Mutating a minibinder against a Fic protein

Our target is the filamentation induced by cAMP protein Fic, from Pseudomonadota.

Target sequence: MLYMLDAVEKTAAEGITTIQDINSLLLDYKHCIRAKHKFYSQDLINNLFSYPYTKIEFVQHDLKVSRLTATRYLDVLAEDGLLVKRKFGRSNHYINEPLFRILTGEPPPTGE

Starting binder sequence: SSSIREKMFDLLYKLIDAAKKKDEKKAKETLKELEKVAEEAGGKLAVRMVAYGKAISDNILNDN

Predicted starting complex, target first:
Amino acid sequence: MLYMLDAVEKTAAEGITTIQDINSLLLDYKHCIRAKHKFYSQDLINNLFSYPYTKIEFVQHDLKVSRLTATRYLDVLAEDGLLVKRKFGRSNHYINEPLFRILTGEPPPTGE
Amino acid sequence: SSSIREKMFDLLYKLIDAAKKKDEKKAKETLKELEKVAEEAGGKLAVRMVAYGKAISDNILNDN
């Protein structure tokens, strides 16, 4: 009985820790972007956290902006250190590295 | 294995999409389905996927 209770407690702690880490990261990203950039929006935050990576096309769709504007936003956030730009195949991916690590426990792939 | 993992990823993306569309009913139904599949899969990755889906969908649905 004690062994089964210990296993259940360990699993519950993993889920709680993951939720807490993501919520802390969300808050950190909101504060960092809002403090530095007029282009901050909740749609941008939702885009950056809906997958462990984003792309220019995703930002264009979610924020309803031009490709040039979406590229500018993502490159600025990469310069800030909030995203890591990596090339996979023919397209650039902008990786939310802390989020990727929280979900998978590993660093993101390096790409090409 | 790969079939149940693929199903969990599909459900996760469906959950987040429903949240983006502000469809709370579909999001709640999809989260319950994800939790059920994750319980069958087991392991730390499954636990983290459910936690991620819940945290992100709640953030999207509750942003003011």
């Amino acid at each position: 009985m004690l062994y089964m209770l210990d296993a259940v407690e360990k699993t519950a702690a993993e889920g709680i820790t993951t939720i807490q880490d993501i919520n802390s990261l969300l808050l950190d990203y909101k504060h960092c972007i809002r403090a530095k950039h007029k282009f901050y929006s909740q749609d941008l935050i939702n885009n950056l956290f809906s997958y462990p990576y984003t792309k220019i096309e995703f930002v264009q769709h979610d924020l309803k902006v031009s490709r040039l504007t979406a590229t500018r936003y993502l490159d600025v956030l990469a310069e800030d250190g909030l995203l890591v730009k990596r090339k996979f195949g023919r397209s650039n991916h902008y990786i939310n590295e802390p989020l990727f690590r929280i979900l998978t426990g590993e660093p993101p792939p390096t790409g090409e | 294995s790969s079939s149940i993992r693929e199903k969990m990823f599909d459900l996760l993306y469906k959950l987040i999409d429903a949240a983006k569309k502000k469809d709370e009913k579909k999001a709640k139904e999809t989260l319950k389905e994800l939790e059920k599949v994750a319980e069958e899969a087991g392991g730390k990755l499954a636990v983290r996927m459910v936690a991620y889906g819940k945290a992100i969908s709640d953030n999207i649905l509750n942003d003011n």

Nothing here has been measured at the bench: the structures and the effects on binding are all computed predictions.

We begin with Y52M. Tyr52, on the binder's third helix, rests against the target's Ile22 and Leu99 and hydrogen-bonds to its backbone at Phe49, Ser50 and Tyr51. Once Y52M is introduced, the binder is predicted to bind far more weakly. No reliable complex emerges. Methionine is hydrophobic, but it has neither the ring nor the hydroxyl, and this site probably needs at least one of them.

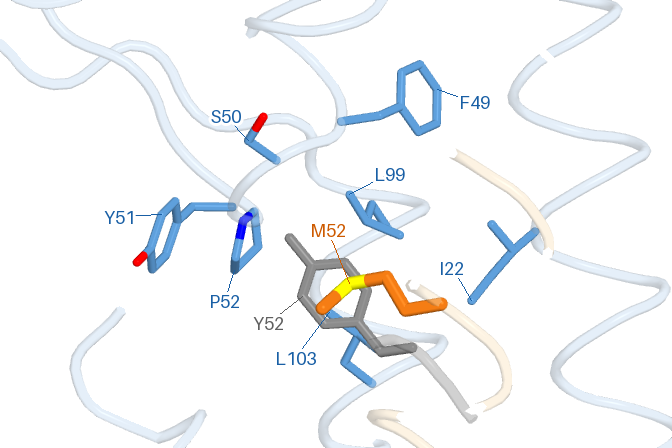
Y52M is shown near the target's Ile22, Phe49 and Leu99, with the old side chain gray, the new one orange and target residues blue. The close-ups each come from a single predicted structure, whose polar contacts are dashed; the discussion ignores those that don't recur across predictions.

Next comes R48F+K54R, also on the third helix. Arg48 forms a salt bridge with the target's Glu14, lies against Thr18 and Leu103, and hydrogen-bonds to the Leu103 backbone. Lys54 has no lasting contact. The variant's predicted binding falls far below that of the working design, still our starting sequence. Its placement is uncertain. Losing arginine's charge and hydrogen bonding is a plausible cause, though we cannot separate the mutations.

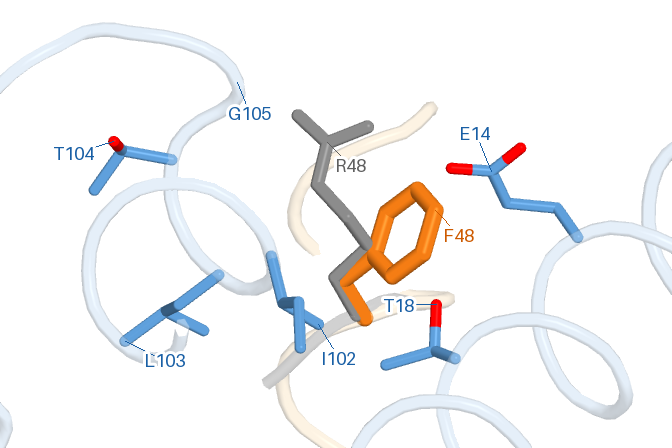
R48F is overlaid on the earlier pose, beside the target's Glu14, Thr18 and Leu103.

In Y13I+R48S, we change that arginine again, along with first-helix Tyr13, which leans on the target's Tyr51. The expected effect on affinity is severely detrimental, and no dependable pose is found. Serine is probably too short to bridge Glu14 and Leu103, although Ile13 may share the blame.

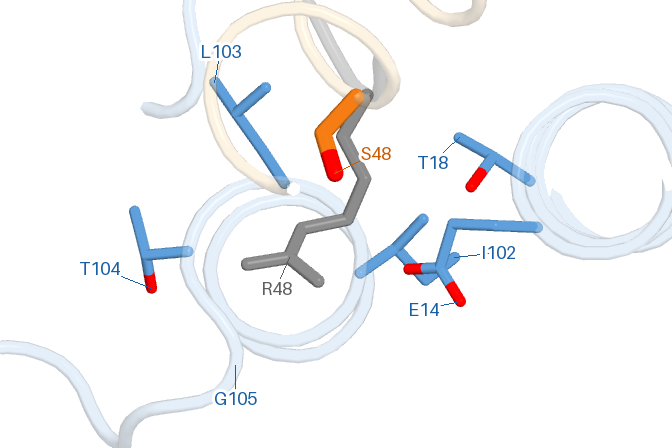
R48S is overlaid on the earlier pose, near the target's Glu14 and Leu103.

Now take V47I+A55V. In the binder's third helix, Val47 touches the target's Glu14 and Ala55 touches Ile22. The predicted outcome for engagement of the target is an improvement. Ile47 reaches Thr11 as well as Glu14, and Val55 meets both Ile19 and Ile22, while the binder's Ala51 loses touch with Gly15. Slightly larger hydrophobic groups seem to fill spare room along the target's helix. Both mutations enter the working design.

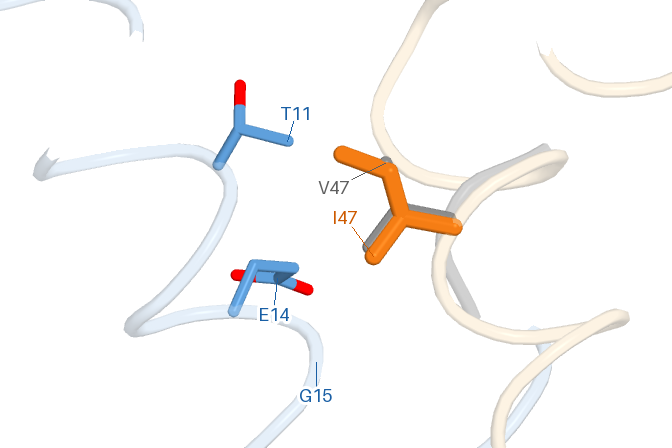
V47I is shown with the target's Thr11, Glu14 and Gly15.

With Y52K we return to the tyrosine, which now touches the target's Leu103 in addition to its earlier partners. The binder bearing Y52K is predicted to stick far worse than the working design. It has no well-defined position on the target. Putting a charged, flexible chain among leucines and isoleucine is likely to be costly.

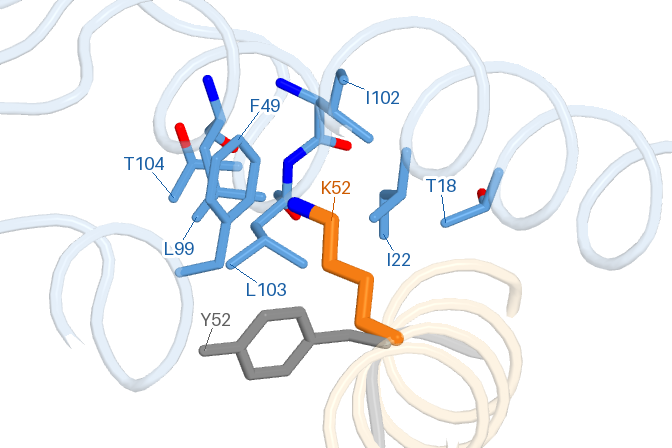
Y52K is overlaid on the earlier pose, among the target's Ile22, Phe49, Leu99 and Leu103.

Farther along the third helix we make I56V+I60M. Ile56 sits against the target's Phe49, and Ile60 against Asn46. Built from the working design, this variant is predicted to be much the stronger binder. Val56 keeps Phe49, while Met60 spans Asn46 and Ser50. Elsewhere, the binder's Met49 picks up Leu103 and Val55 picks up Asn23, though Arg48 loses its nonpolar contact with Glu14 and Asn59 its hydrogen bond to Asn46. A trimmed side chain beside a longer, flexible one may let the helix settle better. We carry the pair forward.

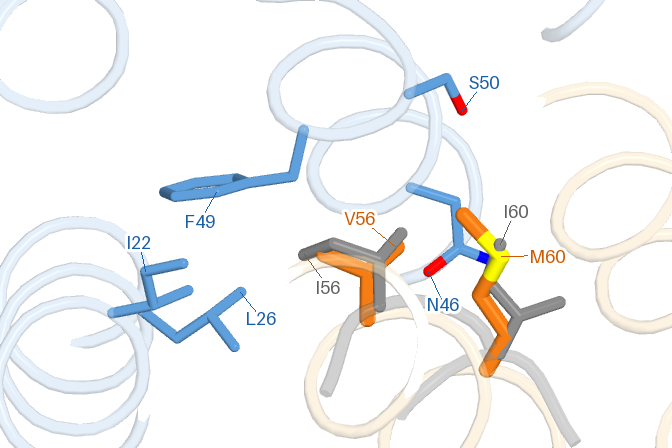
I56V+I60M is shown with the target's Asn46, Phe49 and Ser50.

Consider Y13N+M49L, replacing the binder residues that touch the target's Tyr51 and Leu103, respectively. With these mutations, the modelled binder is neither tighter nor weaker. Asn13 only grazes Tyr51 and Leu49 has no persistent partner, but the binder's Asn59 regains its bond to Asn46, and its Asn64 backbone bonds to Lys30. Either the diminished contacts matter little or the new ones compensate. The working design stays unchanged.

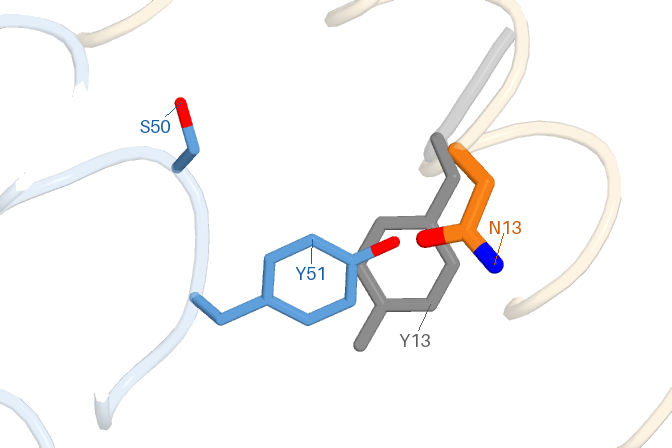
Y13N is shown beside the target's Ser50 and Tyr51.

K44S changes a third-helix lysine that lies against the target's Glu14. In predicted binding, the variant underperforms the working design. Ser44 does make a hydrogen bond to Glu14, so gaining such a bond does not guarantee a better design. Lysine's long chain and positive charge may simply suit this acidic neighbor better.

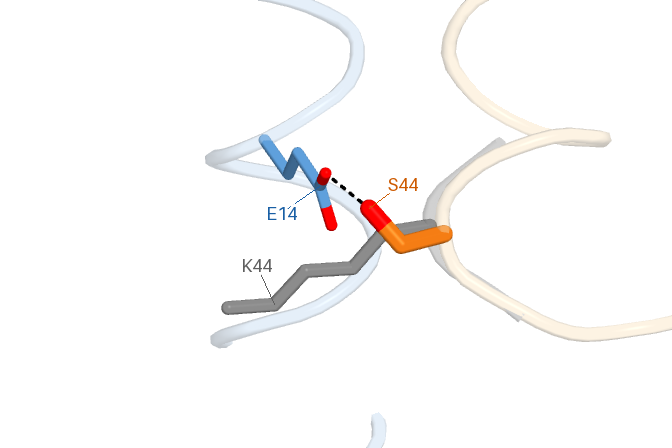
K44S is shown next to the target's Glu14.

In Y52N+M60N, asparagines replace both the tyrosine that bonds to the target's backbone and the methionine that covers its Asn46 and Ser50. The computed effect on affinity is strongly detrimental, leaving no credible docking arrangement. Asparagine can hydrogen-bond, but it probably lacks the reach and nonpolar surface of the residues it replaces.

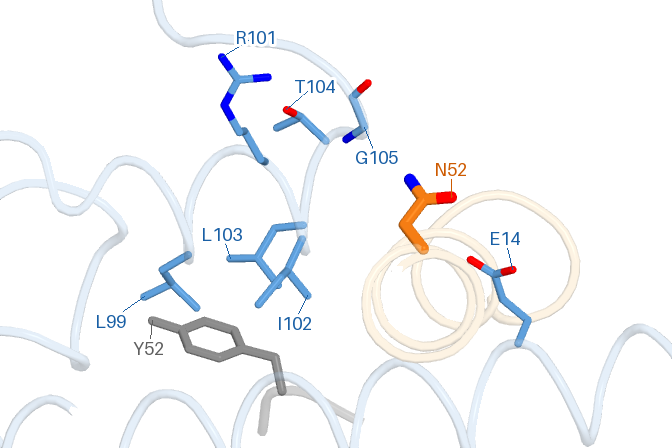
Y52N is overlaid on the earlier pose, near the target's Leu99, Ile102 and Leu103.

We turn to K20P+K44H. Lys20, in the binder's first helix, forms a salt bridge with the target's Asp62, and Lys44 adjoins Glu14. For target engagement, the prediction is a large loss. The binder cannot be placed with any certainty. Proline removes a charge pair and may distort the helix, while histidine is usually uncharged, so either could contribute.

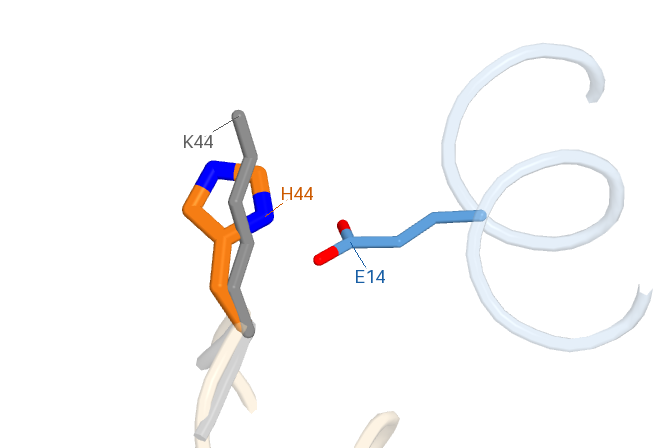
K44H is shown beside the target's Glu14.

K44M+I47R alters neighbors on the binder's third helix: Lys44 by the target's Glu14, and Ile47 against Thr11 and Glu14. This binder is expected to hold on far worse than the working design, and its pose is unresolved. A positive charge remains nearby, but apparently it cannot make up for replacing the lysine and the compact isoleucine.

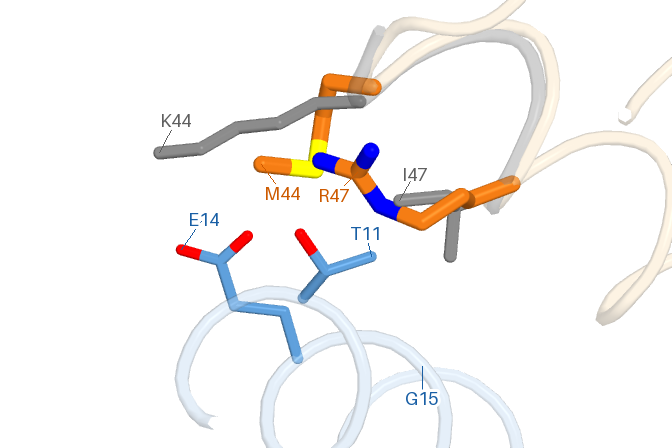
K44M+I47R is shown with the target's Thr11, Glu14 and Gly15.

Y52F removes just the hydroxyl from the tyrosine that links the target's hydrophobic patch to its backbone at Phe49, Ser50 and Tyr51. Compared with the working design, this variant is the weaker binder in the prediction. Phe52 still nestles among Ile22, Phe49, Ser50, Leu99 and Leu103, but the backbone hydrogen bonds vanish. The binder's Met49 also leaves Leu103, while Asn59 bonds to Asn46. Since methionine and lysine fared much worse at position 52, we can infer that the ring seats the binder and the hydroxyl adds grip.

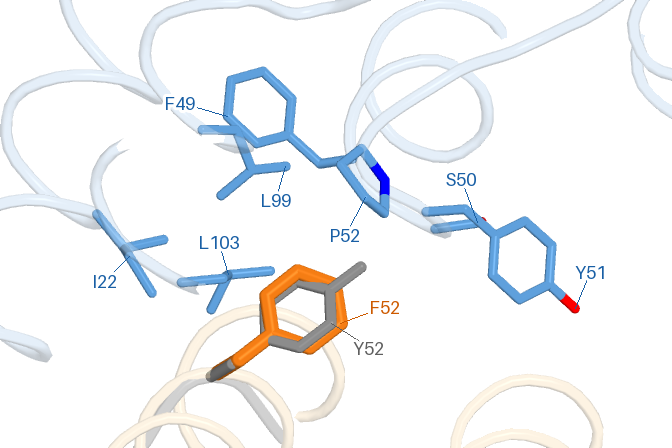
Y52F is shown among the target's Ile22, Phe49, Ser50, Tyr51, Leu99 and Leu103.

Next, I16A+Y52I changes that same tyrosine and first-helix Ile16, which rests on the target's Ser50. Once these are introduced, predicted binding becomes far weaker, with no trustworthy complex. Both side chains had met the target around Ser50, and shortening them together may leave that loop unsupported.

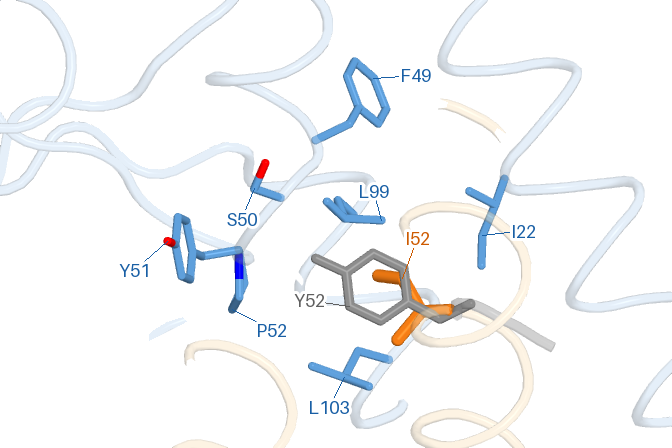
Y52I is shown near the target's Ile22, Phe49, Ser50 and Leu103.

I47T+Y52R replaces the binder's isoleucine at the target's Thr11 and Glu14, together with its backbone-bonding tyrosine. The variant's computed binding trails the working design by a wide margin, and its orientation is unclear. Arginine offers hydrogen-bond donors but probably cannot stand in for an aromatic ring among nonpolar neighbors. Threonine's share is unknown.

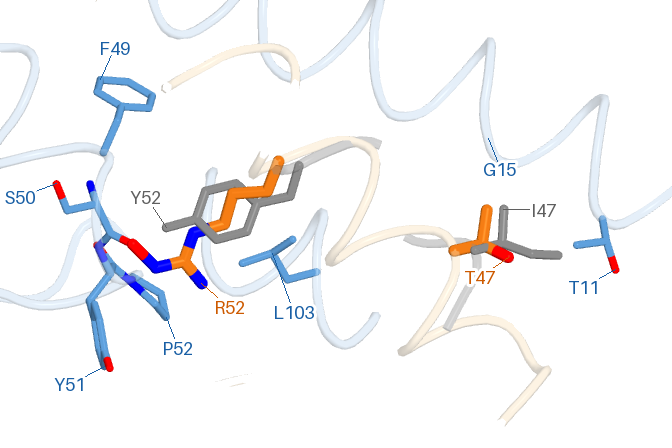
I47T+Y52R is shown with the target's Thr11, Gly15, Phe49, Tyr51 and Leu103.

With K44N+I47T, both binder residues being replaced touch the target's Glu14, and Ile47 also touches Thr11. The predicted effect on affinity is heavily detrimental. Asn44 still meets Glu14, but Thr47 keeps only Thr11, and the binder's Met49 loses Leu103. Short polar side chains presumably cover this helix less well, and the positive charge at position 44 is gone too.

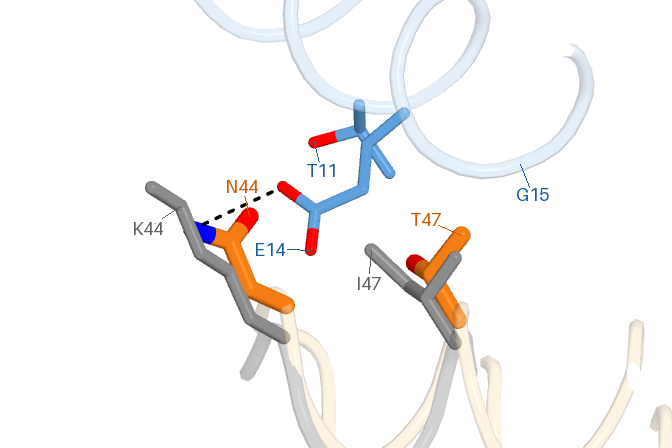
K44N+I47T is shown beside the target's Thr11, Glu14 and Gly15.

I47V+M60E restores the original valine where Ile47 meets the target's Thr11 and Glu14, and changes the methionine lying over Asn46 and Ser50. The modelled outcome for engagement is a major loss, without a convincing bound structure. Valine was compatible with docking in the starting design, so suspicion falls on burying glutamate's charge, though this pair cannot prove it.

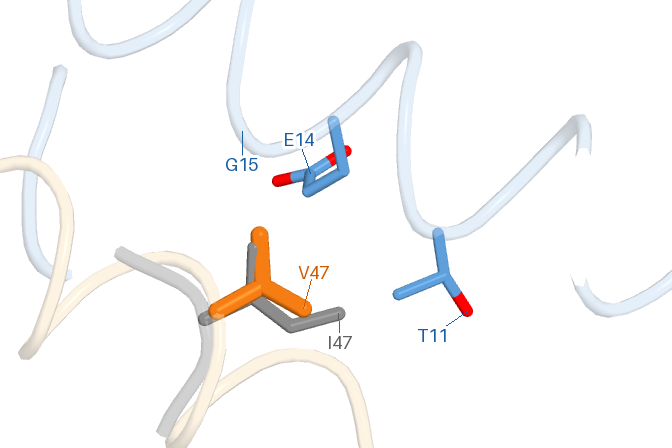
I47V is overlaid on the earlier pose, with the target's Thr11, Glu14 and Gly15.

Now we try Y13N alone, replacing the binder's ring that leans on the target's Tyr51. This binder is predicted to stick about as well as the working design. Asn13 maintains contact with Tyr51, and the binder's Asn59 bonds to Asn46. An aromatic residue therefore seems unnecessary here, but we do not carry the mutation forward.

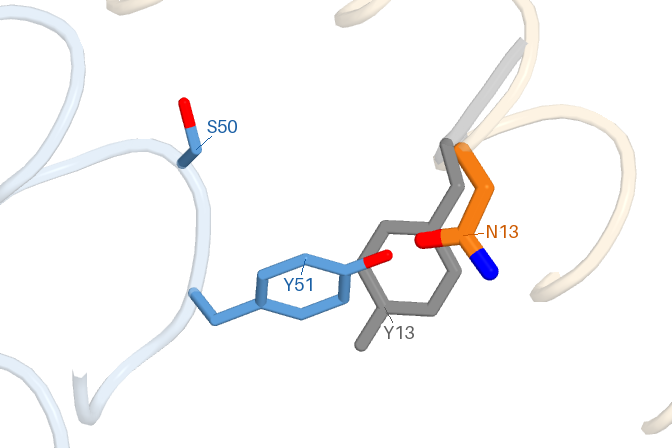
Y13N is shown with the target's Ser50 and Tyr51.

Y13I+A51L combines that position facing the target's Tyr51 with third-helix Ala51, which fits against Thr18 and Ile19. Relative to the working design, the variant is predicted to be a far weaker binder. No settled pose appears. Leucine may be too bulky where the helices approach closely, but isoleucine at position 13 has not been tried alone and could also matter.

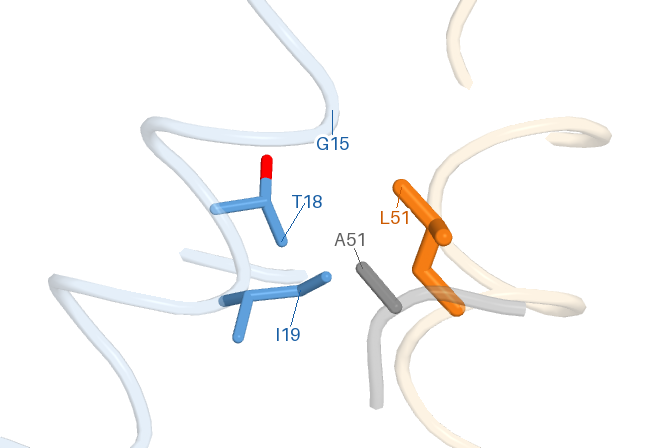
A51L is shown against the target's Gly15, Thr18 and Ile19.

N59F changes a residue late in the binder's third helix, where Asn59 touches the target's Leu26 and hydrogen-bonds to Lys30. Once N59F is introduced, the design becomes a tighter binder in the prediction. Phe59 lies against Leu26 and Ile45. The binder's backbone at Phe59, Met60 and Asn62 now bonds to Gln42, and at Asn64 to Lys30, while Val56 loses Phe49 and Asp63 loses Gln42. Covering hydrophobic surface, along with the tail's new bonds, probably outweighs what is given up. We keep this mutation.

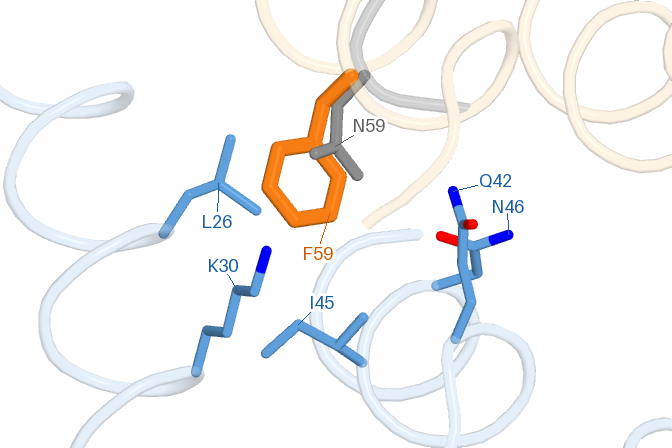
N59F is shown among the target's Leu26, Lys30, Gln42, Ile45 and Asn46.

That gives us the best design overall, V47I+A55V+I56V+N59F+I60M, whose predicted binding is far better than at the start and whose modelled interface is well defined.

Final binder sequence: SSSIREKMFDLLYKLIDAAKKKDEKKAKETLKELEKVAEEAGGKLAIRMVAYGKVVSDFMLNDN

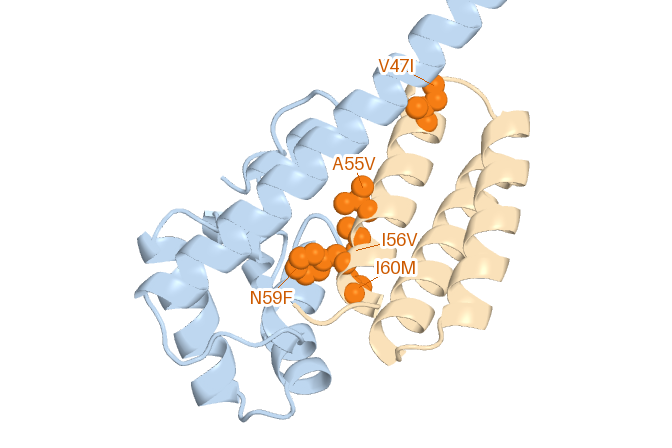
The final complex has the target in pale blue, the binder in pale orange and the side chains that differ from the start as orange spheres.

So what does this target want? The predictions favor an interface carried mainly by the binder's third helix. The clearest preference is tyrosine at position 52, with its ring against the target's Ile22, Leu99 and Leu103 and its hydroxyl within reach of the backbone from Phe49 to Tyr51. Phenylalanine at 59 suits the target's Leu26 and Ile45. Modest hydrophobic residues fit between and beyond them, with Ile47 and Val55 favored as one pair, and Val56 and Met60 as another. Near the target's Glu14, the predictions favor keeping the binder's Lys44 and, on evidence from paired mutations only, Arg48.

On the binder's first helix, position 13 tolerates asparagine, while Ile16 and Lys20 are reasonable to retain for the target's Ser50 and Asp62. The predictions argue against replacing Tyr52 or shortening Lys44. More tentatively, because these mutations came with others, they discourage polar or charged residues at 47 and 60, bulk at 51, and proline at 20.